The target is a TonB C-terminal domain-containing protein from Cytophagales. Its binding site is a patch of beta strands, together with nearby loop and helix residues.

Target sequence: MRRNRFLLVVYFCFMTTLCFGNEVVSDTLKNPKDHPNDIIFISVVDKWPEYIGGQKEMYKFISENVNQAVATKKGMVNLRFVIEKDGSIGDVEILRSLCPTCDEEAKRVIKLMPKWKPGQVNYRHVRCYYHMPIVFK

The binder is a nanobody (VHH), starting from this sequence: QVQLQESGGGLVQPGGSLRLSCAASGFTSDNSYMYWVRQAPEKGLEWVSTIYVYSNPTYYKDSVKGRFTVSRDNAKNTLYLQMNSLKPEDAAQYYCATMNFMQQQKLYRGQGTQVTVSS

Backbone model:
């Protein structure tokens, strides 16, 4: 850092974004309605997506629909899925595999879910990731 | 109770690097996500990066891919954000946050640390 005699500069007390020569890499949210990367992590939403009836009803649905007999191992499958703006279930992704038949059964059960209450940002419905395990006993 | 404390912010020139830290206490679990989010003056909260604690897959906002790297030190229960090739638009208050998705979906976040980029 260089000190100028005529400036009280703690060398950079003054911030500026105006005269830099670097290329700006902007957020791609300029077209948010149709942008596939507008899937929001739950950490930034105003209202979280919600299974109708709350978490108790969600886990009840799962327990009633999972075929435990397909599992060749005890454990859990961790999934991420998209809750669409209309509450329907979109893409489902395995984050932690347990066994091939476990993984397919977990996906099947998630896809059977009724529509959720979607997440919101600024009173608008957003596409939102939701994460949960499916347990095989 | 979960507590998060961010550190490592400061002033850098464009093209410079900083490493943010987030010390977590209270608890952590394999079934948690940790996040970096940021807020520039007079703007809303913006997601930056996510890490899944169990297997450490990482996710990034498009504008920071290739420049930022999120990581964890399991022994210290500390989240890091390595920020390289910093740009003026990266200047913001940075927060870490965590959520355990096995119990209640409560989001905990810290007080934040300031990143300033100036030429």

All structures here are computed, and each outcome is a model's judgment of the interface, not a measurement. Numbering runs sequentially along each chain, without an antibody scheme. Every round mutates the baseline, meaning the best binder so far.

Q: Round 1 tries Y52T/Q105M. Binder Y52 in CDR2 rests against target L95, while Q105 in CDR3 touches target W48 and hydrogen-bonds to Y130. Before this goes on the order sheet, does it hurt binding?

A: Yes, predicted binding suffers, and the baseline stays. The variant cannot be placed reliably on the target. Losing the ring or the hydrogen bond could be responsible.

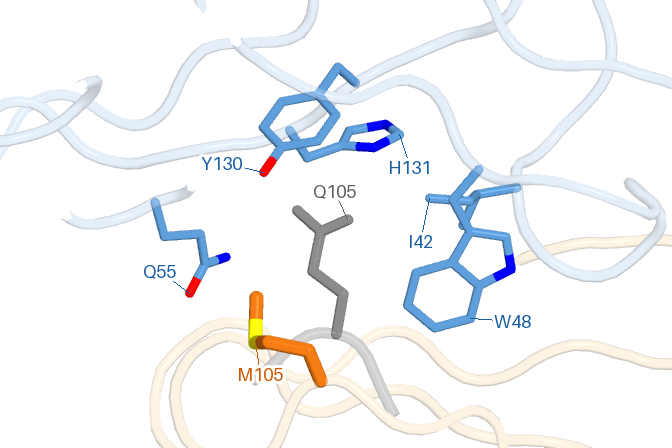
Q105M with target W48, Q55 and Y130, showing the old side chain in gray, the new one in orange and target residues in blue. These views use one predicted model apiece and draw its polar contacts as dashes; the text counts only contacts that most of the models share.

Q: Round 2 tries Y33N/F101D. Binder Y33 in CDR1 lies against target H131 and hydrogen-bonds to it, and F101 in CDR3 covers target H131, M132 and P133. Is this a worse binder than the baseline?

A: Yes, it is predicted to bind worse and is set aside. No trustworthy pose emerges, but removing both rings around target H131 may leave too little packing there.

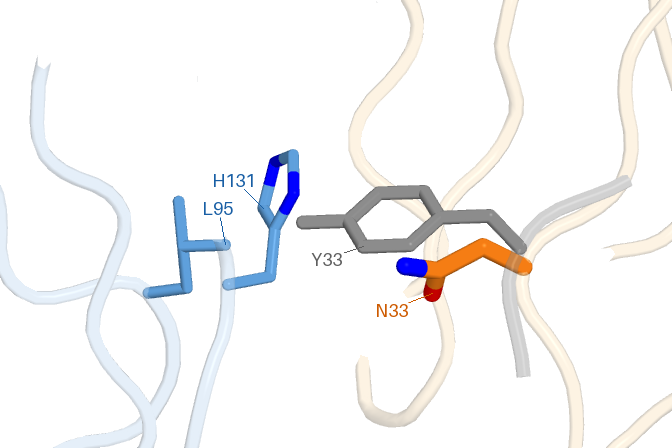
Y33N with target L95 and H131.

Q: Round 3 tries Y52L/L107T. Binder Y52 touches target L95, and L107 in CDR3 sits against target loop residues S43 and W48. Is the pair likely to be harmful?

A: Yes, it is computed to be harmful and is dropped. The binding geometry is uncertain. Both replacements are smaller, so either might fall short of its partners.

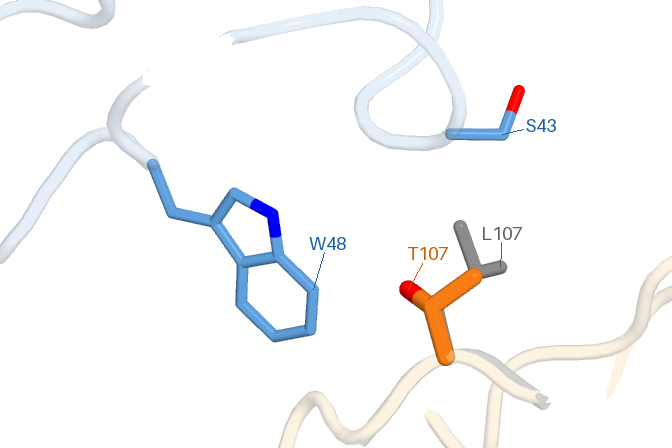
L107T with target S43 and W48.

Q: Round 4 tries Y54Q. Binder Y54 in CDR2 lies along target R96 and hydrogen-bonds to it. What would you expect this to do to binding strength, if anything?

A: Probably weaken it, according to the prediction, so the baseline stands. There is no dependable pose to inspect. Glutamine offers arginine neither an aromatic face nor a negative charge, which may explain the loss.

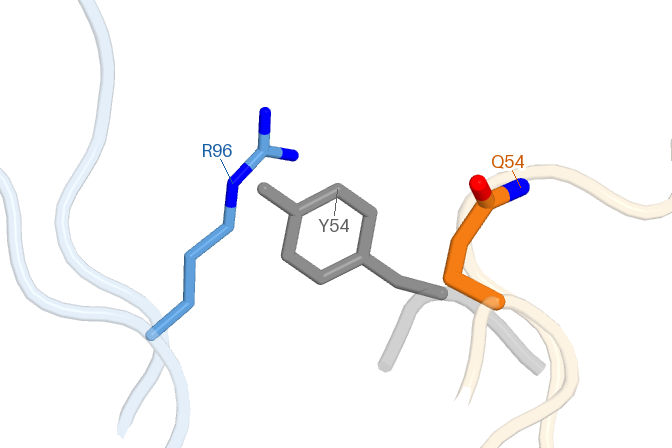
Y54Q with target R96.

Q: Round 5 tries T50V. Binder T50 in CDR2 presses against F41 in a target loop. Is binding worse or better?

A: Better, as modelled, and T50V joins the baseline. V50 still meets target F41, but the pose shifts: binder L45 reaches target V44, and binder Y52 gains hydrogen bonds to target R80 and H131. Valine has a methyl where threonine has a hydroxyl, which probably suits the nonpolar phenyl ring.

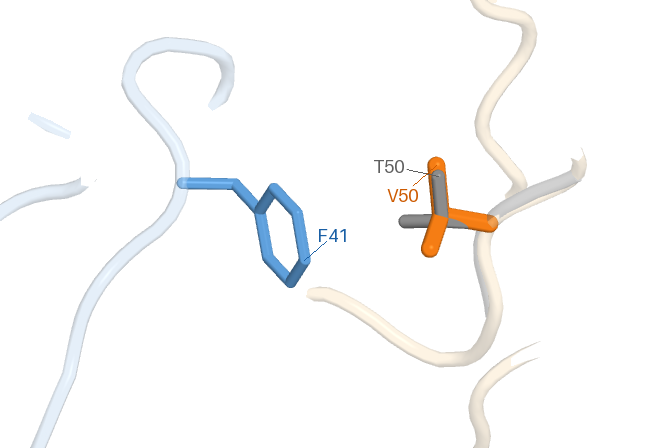
T50V with target F41.

Q: Round 6 tries Y59E. In the new baseline, binder Y59 in CDR2 only grazes target R80 and E93. Before we order it, does this mutation hurt binding?

A: No, it is predicted to be essentially neutral, and it is not kept. E59 forms a salt bridge with target R80, while the pose moves and binder D62 loses its hydrogen bond and packing with target N37. Gain and loss may cancel.

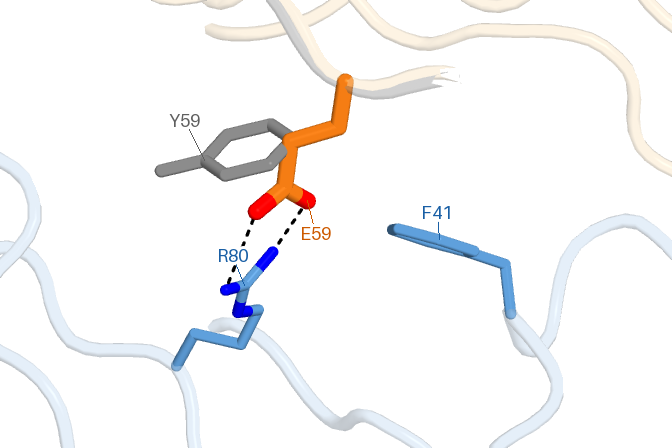
Y59E with target F41 and R80.

Q: Round 7 tries Y33Q/Y54D. Binder Y33 leans on target H131, and binder Y54 on target R96. Does the variant bind worse than the baseline?

A: No, computed binding is about the same, and the baseline stays. Q33 touches and hydrogen-bonds to target H131. D54 hydrogen-bonds to target N78 and lies against R96, forming a salt bridge. The pose shifts, separating binder D62 from target N37. Well-matched polar contacts seem able to make up for these rings.

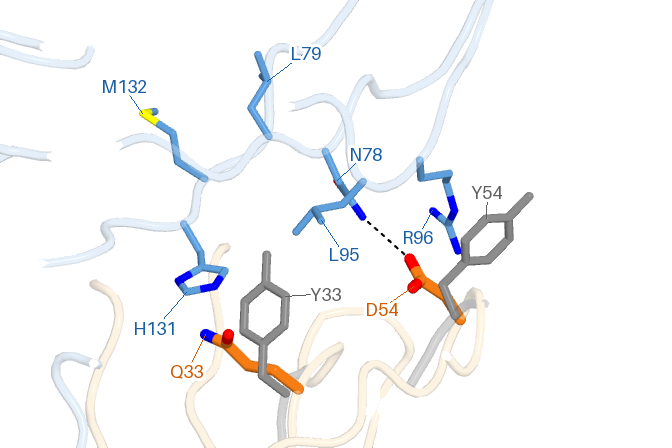
Y33Q/Y54D with target N78, R96 and H131.

Q: Round 8 tries P57G/T58P. Neither of these binder CDR2 residues has a consistent contact with the target. Is changing them likely to do harm?

A: Yes, harm is predicted, and the pair is dropped. The pose is unresolved, and contacts do not explain the result. Moving a proline and adding a flexible glycine might disturb the shape of CDR2.

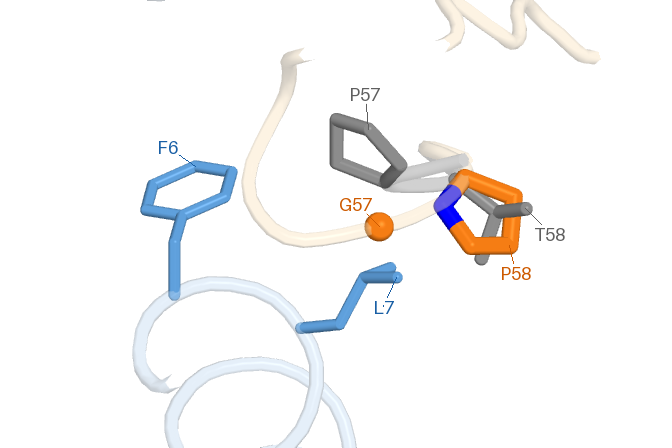
P57G/T58P with target F6 and L7.

Q: Round 9 tries S55D/L107A. Binder S55 in CDR2 brushes target L95, and binder L107 rests on target S43. What effect on binding strength would you expect?

A: A large weakening is predicted, so neither is kept. The model finds no convincing placement. Alanine removes most of leucine's packing surface, and aspartate may put a charge beside nonpolar target L95, so either could be costly.

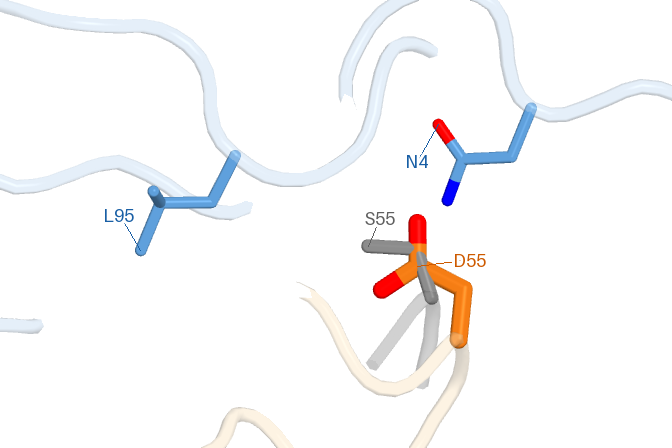
S55D with target N4 and L95.

Q: Round 10 tries Y54W/P57K. Binder Y54 sits against target R96, while P57 has no regular partner on the target. Is binding worse or better with this pair?

A: Far better in the prediction, and both enter the baseline. W54 spans target L95 and R96 and hydrogen-bonds to the L95 backbone, while K57 just reaches target E93. As the pose shifts, binder W47 meets target I40, binder Q104 meets target M132, and binder D62 leaves target N37. The broad indole with its NH donor plausibly suits this strand, although its effect cannot be separated from that of P57K.

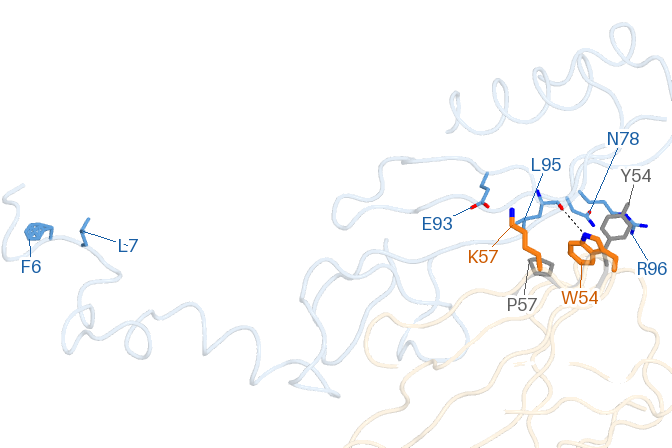
Y54W/P57K with target E93, L95 and R96.

Q: Round 11 tries D30I. Binder D30 in CDR1 forms a salt bridge with target R96. Before it goes on the order sheet, does this change hurt binding?

A: Yes, modelled binding suffers, and D30 stays. I30 makes no lasting target contact, and binder N31 loses its hydrogen bond to target N78. A hydrophobic side chain probably fits poorly in these polar surroundings.

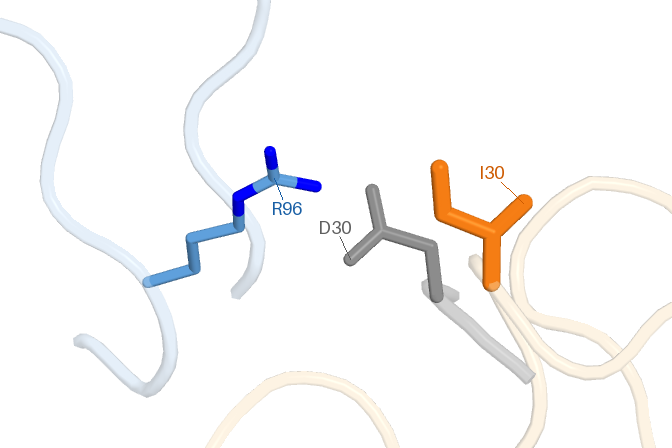
D30I with target R96.

Q: Round 12 tries Y52F/W54Y. Binder Y52 hydrogen-bonds to target R80 and H131 and touches L95. Binder W54 covers target L95 and R96 and hydrogen-bonds to the L95 backbone. Is the result a worse binder than the baseline?

A: Yes, it is predicted to bind far worse and is discarded. No reliable pose is available. Phenylalanine lacks the hydrogen-bonding hydroxyl and tyrosine is smaller than tryptophan, so both mutations may contribute.

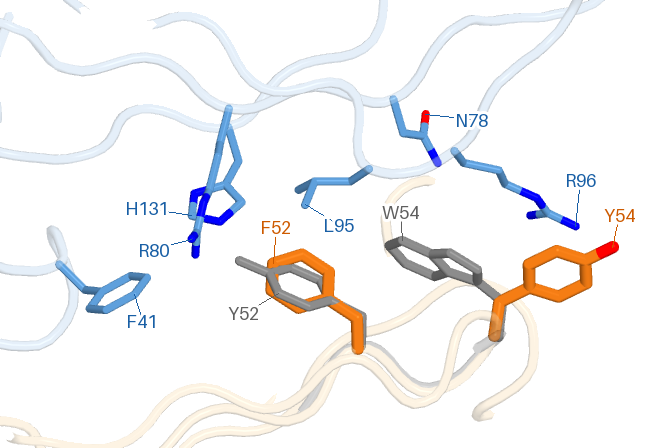
Y52F/W54Y with target R80, L95, R96 and H131.

Q: Round 13 tries Q105P/L107E. Binder Q105 contacts target W48 and Q55, and binder L107 contacts target S43 and W48. Is this likely to be harmful?

A: Yes, it is expected to harm binding, and the baseline holds. P105 keeps only target W48, and E107 hardly reaches target S43. Binder Y35, W47 and M99 also lose their packing against target F41, I40 and I42, respectively. The stiffer backbone or the new charge may loosen the fit along this target loop.

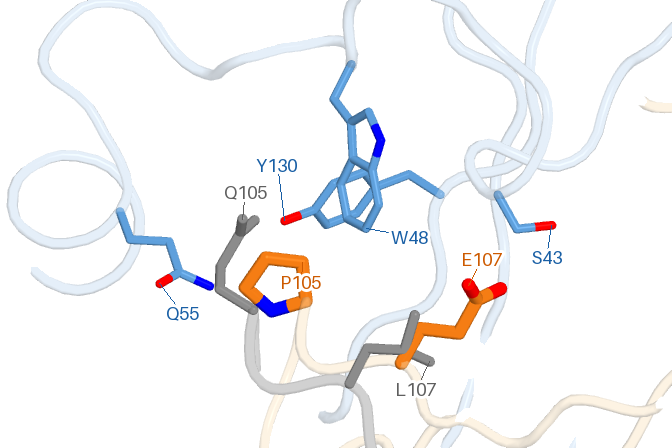
Q105P/L107E with target S43, W48 and Q55.

Q: Round 14 tries D30E/M99H. Binder D30 pairs with the charge of target R96, and M99 in CDR3 nestles against target I42 and W48. What, if anything, should happen to binding strength?

A: It is predicted to weaken, so neither mutation is kept. E30 retains the salt bridge and adds a hydrogen bond from its backbone to target R96. H99 touches target I42 but loses W48. That makes M99H the likelier cause, since a rigid, polar ring may fit this nonpolar patch less well than flexible methionine.

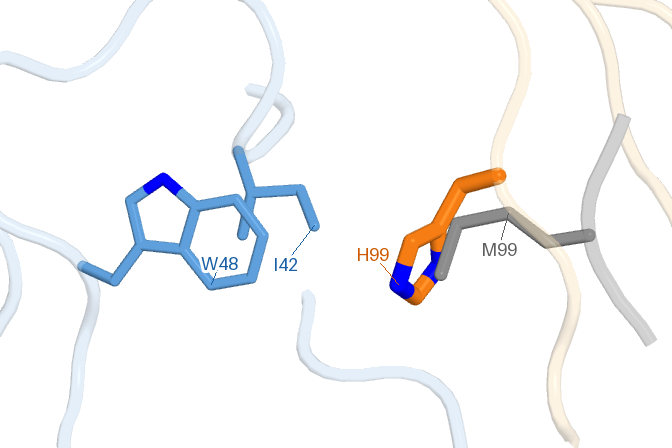
M99H with target I42 and W48.

Q: Round 15 tries Y35W/F101N. Binder Y35 in CDR1 lies against target F41 and S43, and binder F101 covers target N78, H131, M132 and P133. Is binding worse or better?

A: Better, as computed, and both join the baseline. W35 keeps the old contacts and adds target I42. N101 has no stable contact, but binder M102 takes over target N78, H131 and M132 while leaving M76. Binder Q104 loses its contacts with target Y59 and M132. The larger ring may improve loop packing while M102 compensates for the missing phenylalanine, though neither mutation is tested alone.

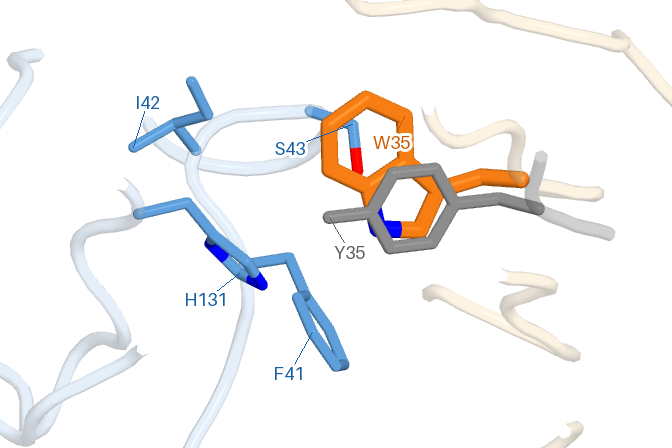
Y35W with target F41, I42 and S43.

Q: Round 16 tries D30T/W35F. Binder D30 makes its salt bridge with target R96, and binder W35 covers target F41, I42 and S43. Before we order this pair, does it hurt binding?

A: No, the predicted effect is essentially neutral, and the baseline stays. T30 only skims target R96, and F35 keeps target F41 and S43 but not I42. Binder N31 loses a hydrogen bond to target R96, and binder K61 a salt bridge with target D38. The contacts do not explain why these losses cost so little.

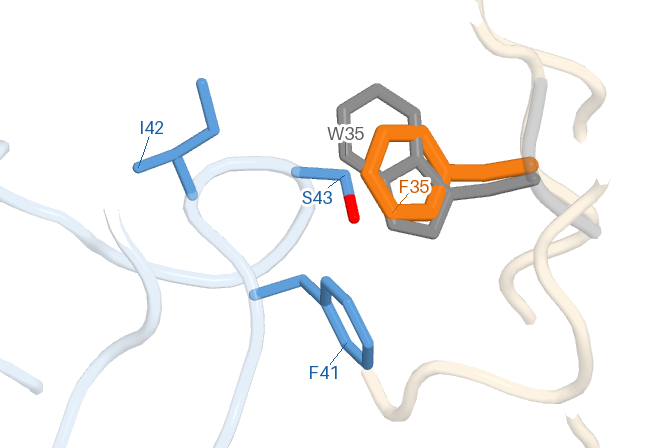
W35F with target F41, I42 and S43.

The best design carries Y35W/T50V/Y54W/P57K/F101N. Its interface is modelled with confidence, and it is predicted to bind far better than the start.

Final sequence: QVQLQESGGGLVQPGGSLRLSCAASGFTSDNSYMWWVRQAPEKGLEWVSVIYVWSNKTYYKDSVKGRFTVSRDNAKNTLYLQMNSLKPEDAAQYYCATMNNMQQQKLYRGQGTQVTVSS

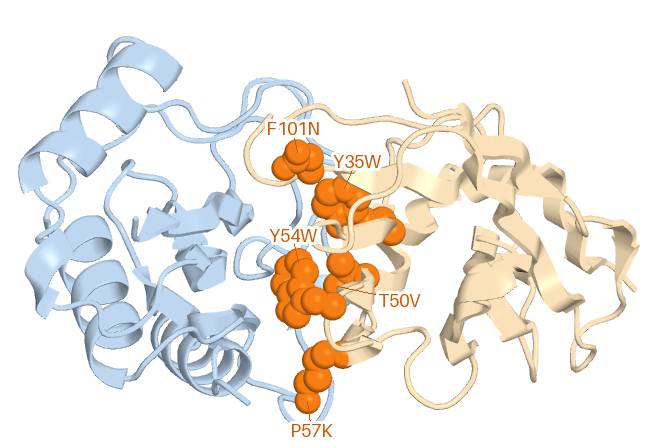
The whole final complex, with the target in pale blue, the binder in pale orange and side chains that differ from the start as orange spheres.

Against the target loop residues from I40 to W48, the predictions favor nonpolar binder side chains: valine at 50, an aromatic ring at 35, methionine at 99 and leucine at 107, supported by framework V37, L45 and W47. Of these, only V50 is tested alone.

On the target strands, they favor packing combined with hydrogen bonds. Binder Y52 links target R80 and H131, binder W54 covers target L95 and R96, and binder Y33 and M102 meet target H131. Binder position 101 need not be aromatic, at least alongside W35, and position 30 seems to need polarity more than a salt bridge.

The predictions argue against isoleucine at binder position 30, glutamine at 54 and the backbone change P57G/T58P. Every pair that replaces binder Y52, M99, Q105 or L107 also ranks lower, though the partner mutation may share the blame. Variants that add a salt bridge to target R80 or R96 only match the baseline, whereas every predicted gain includes a more hydrophobic or larger side chain at a position already touching the target.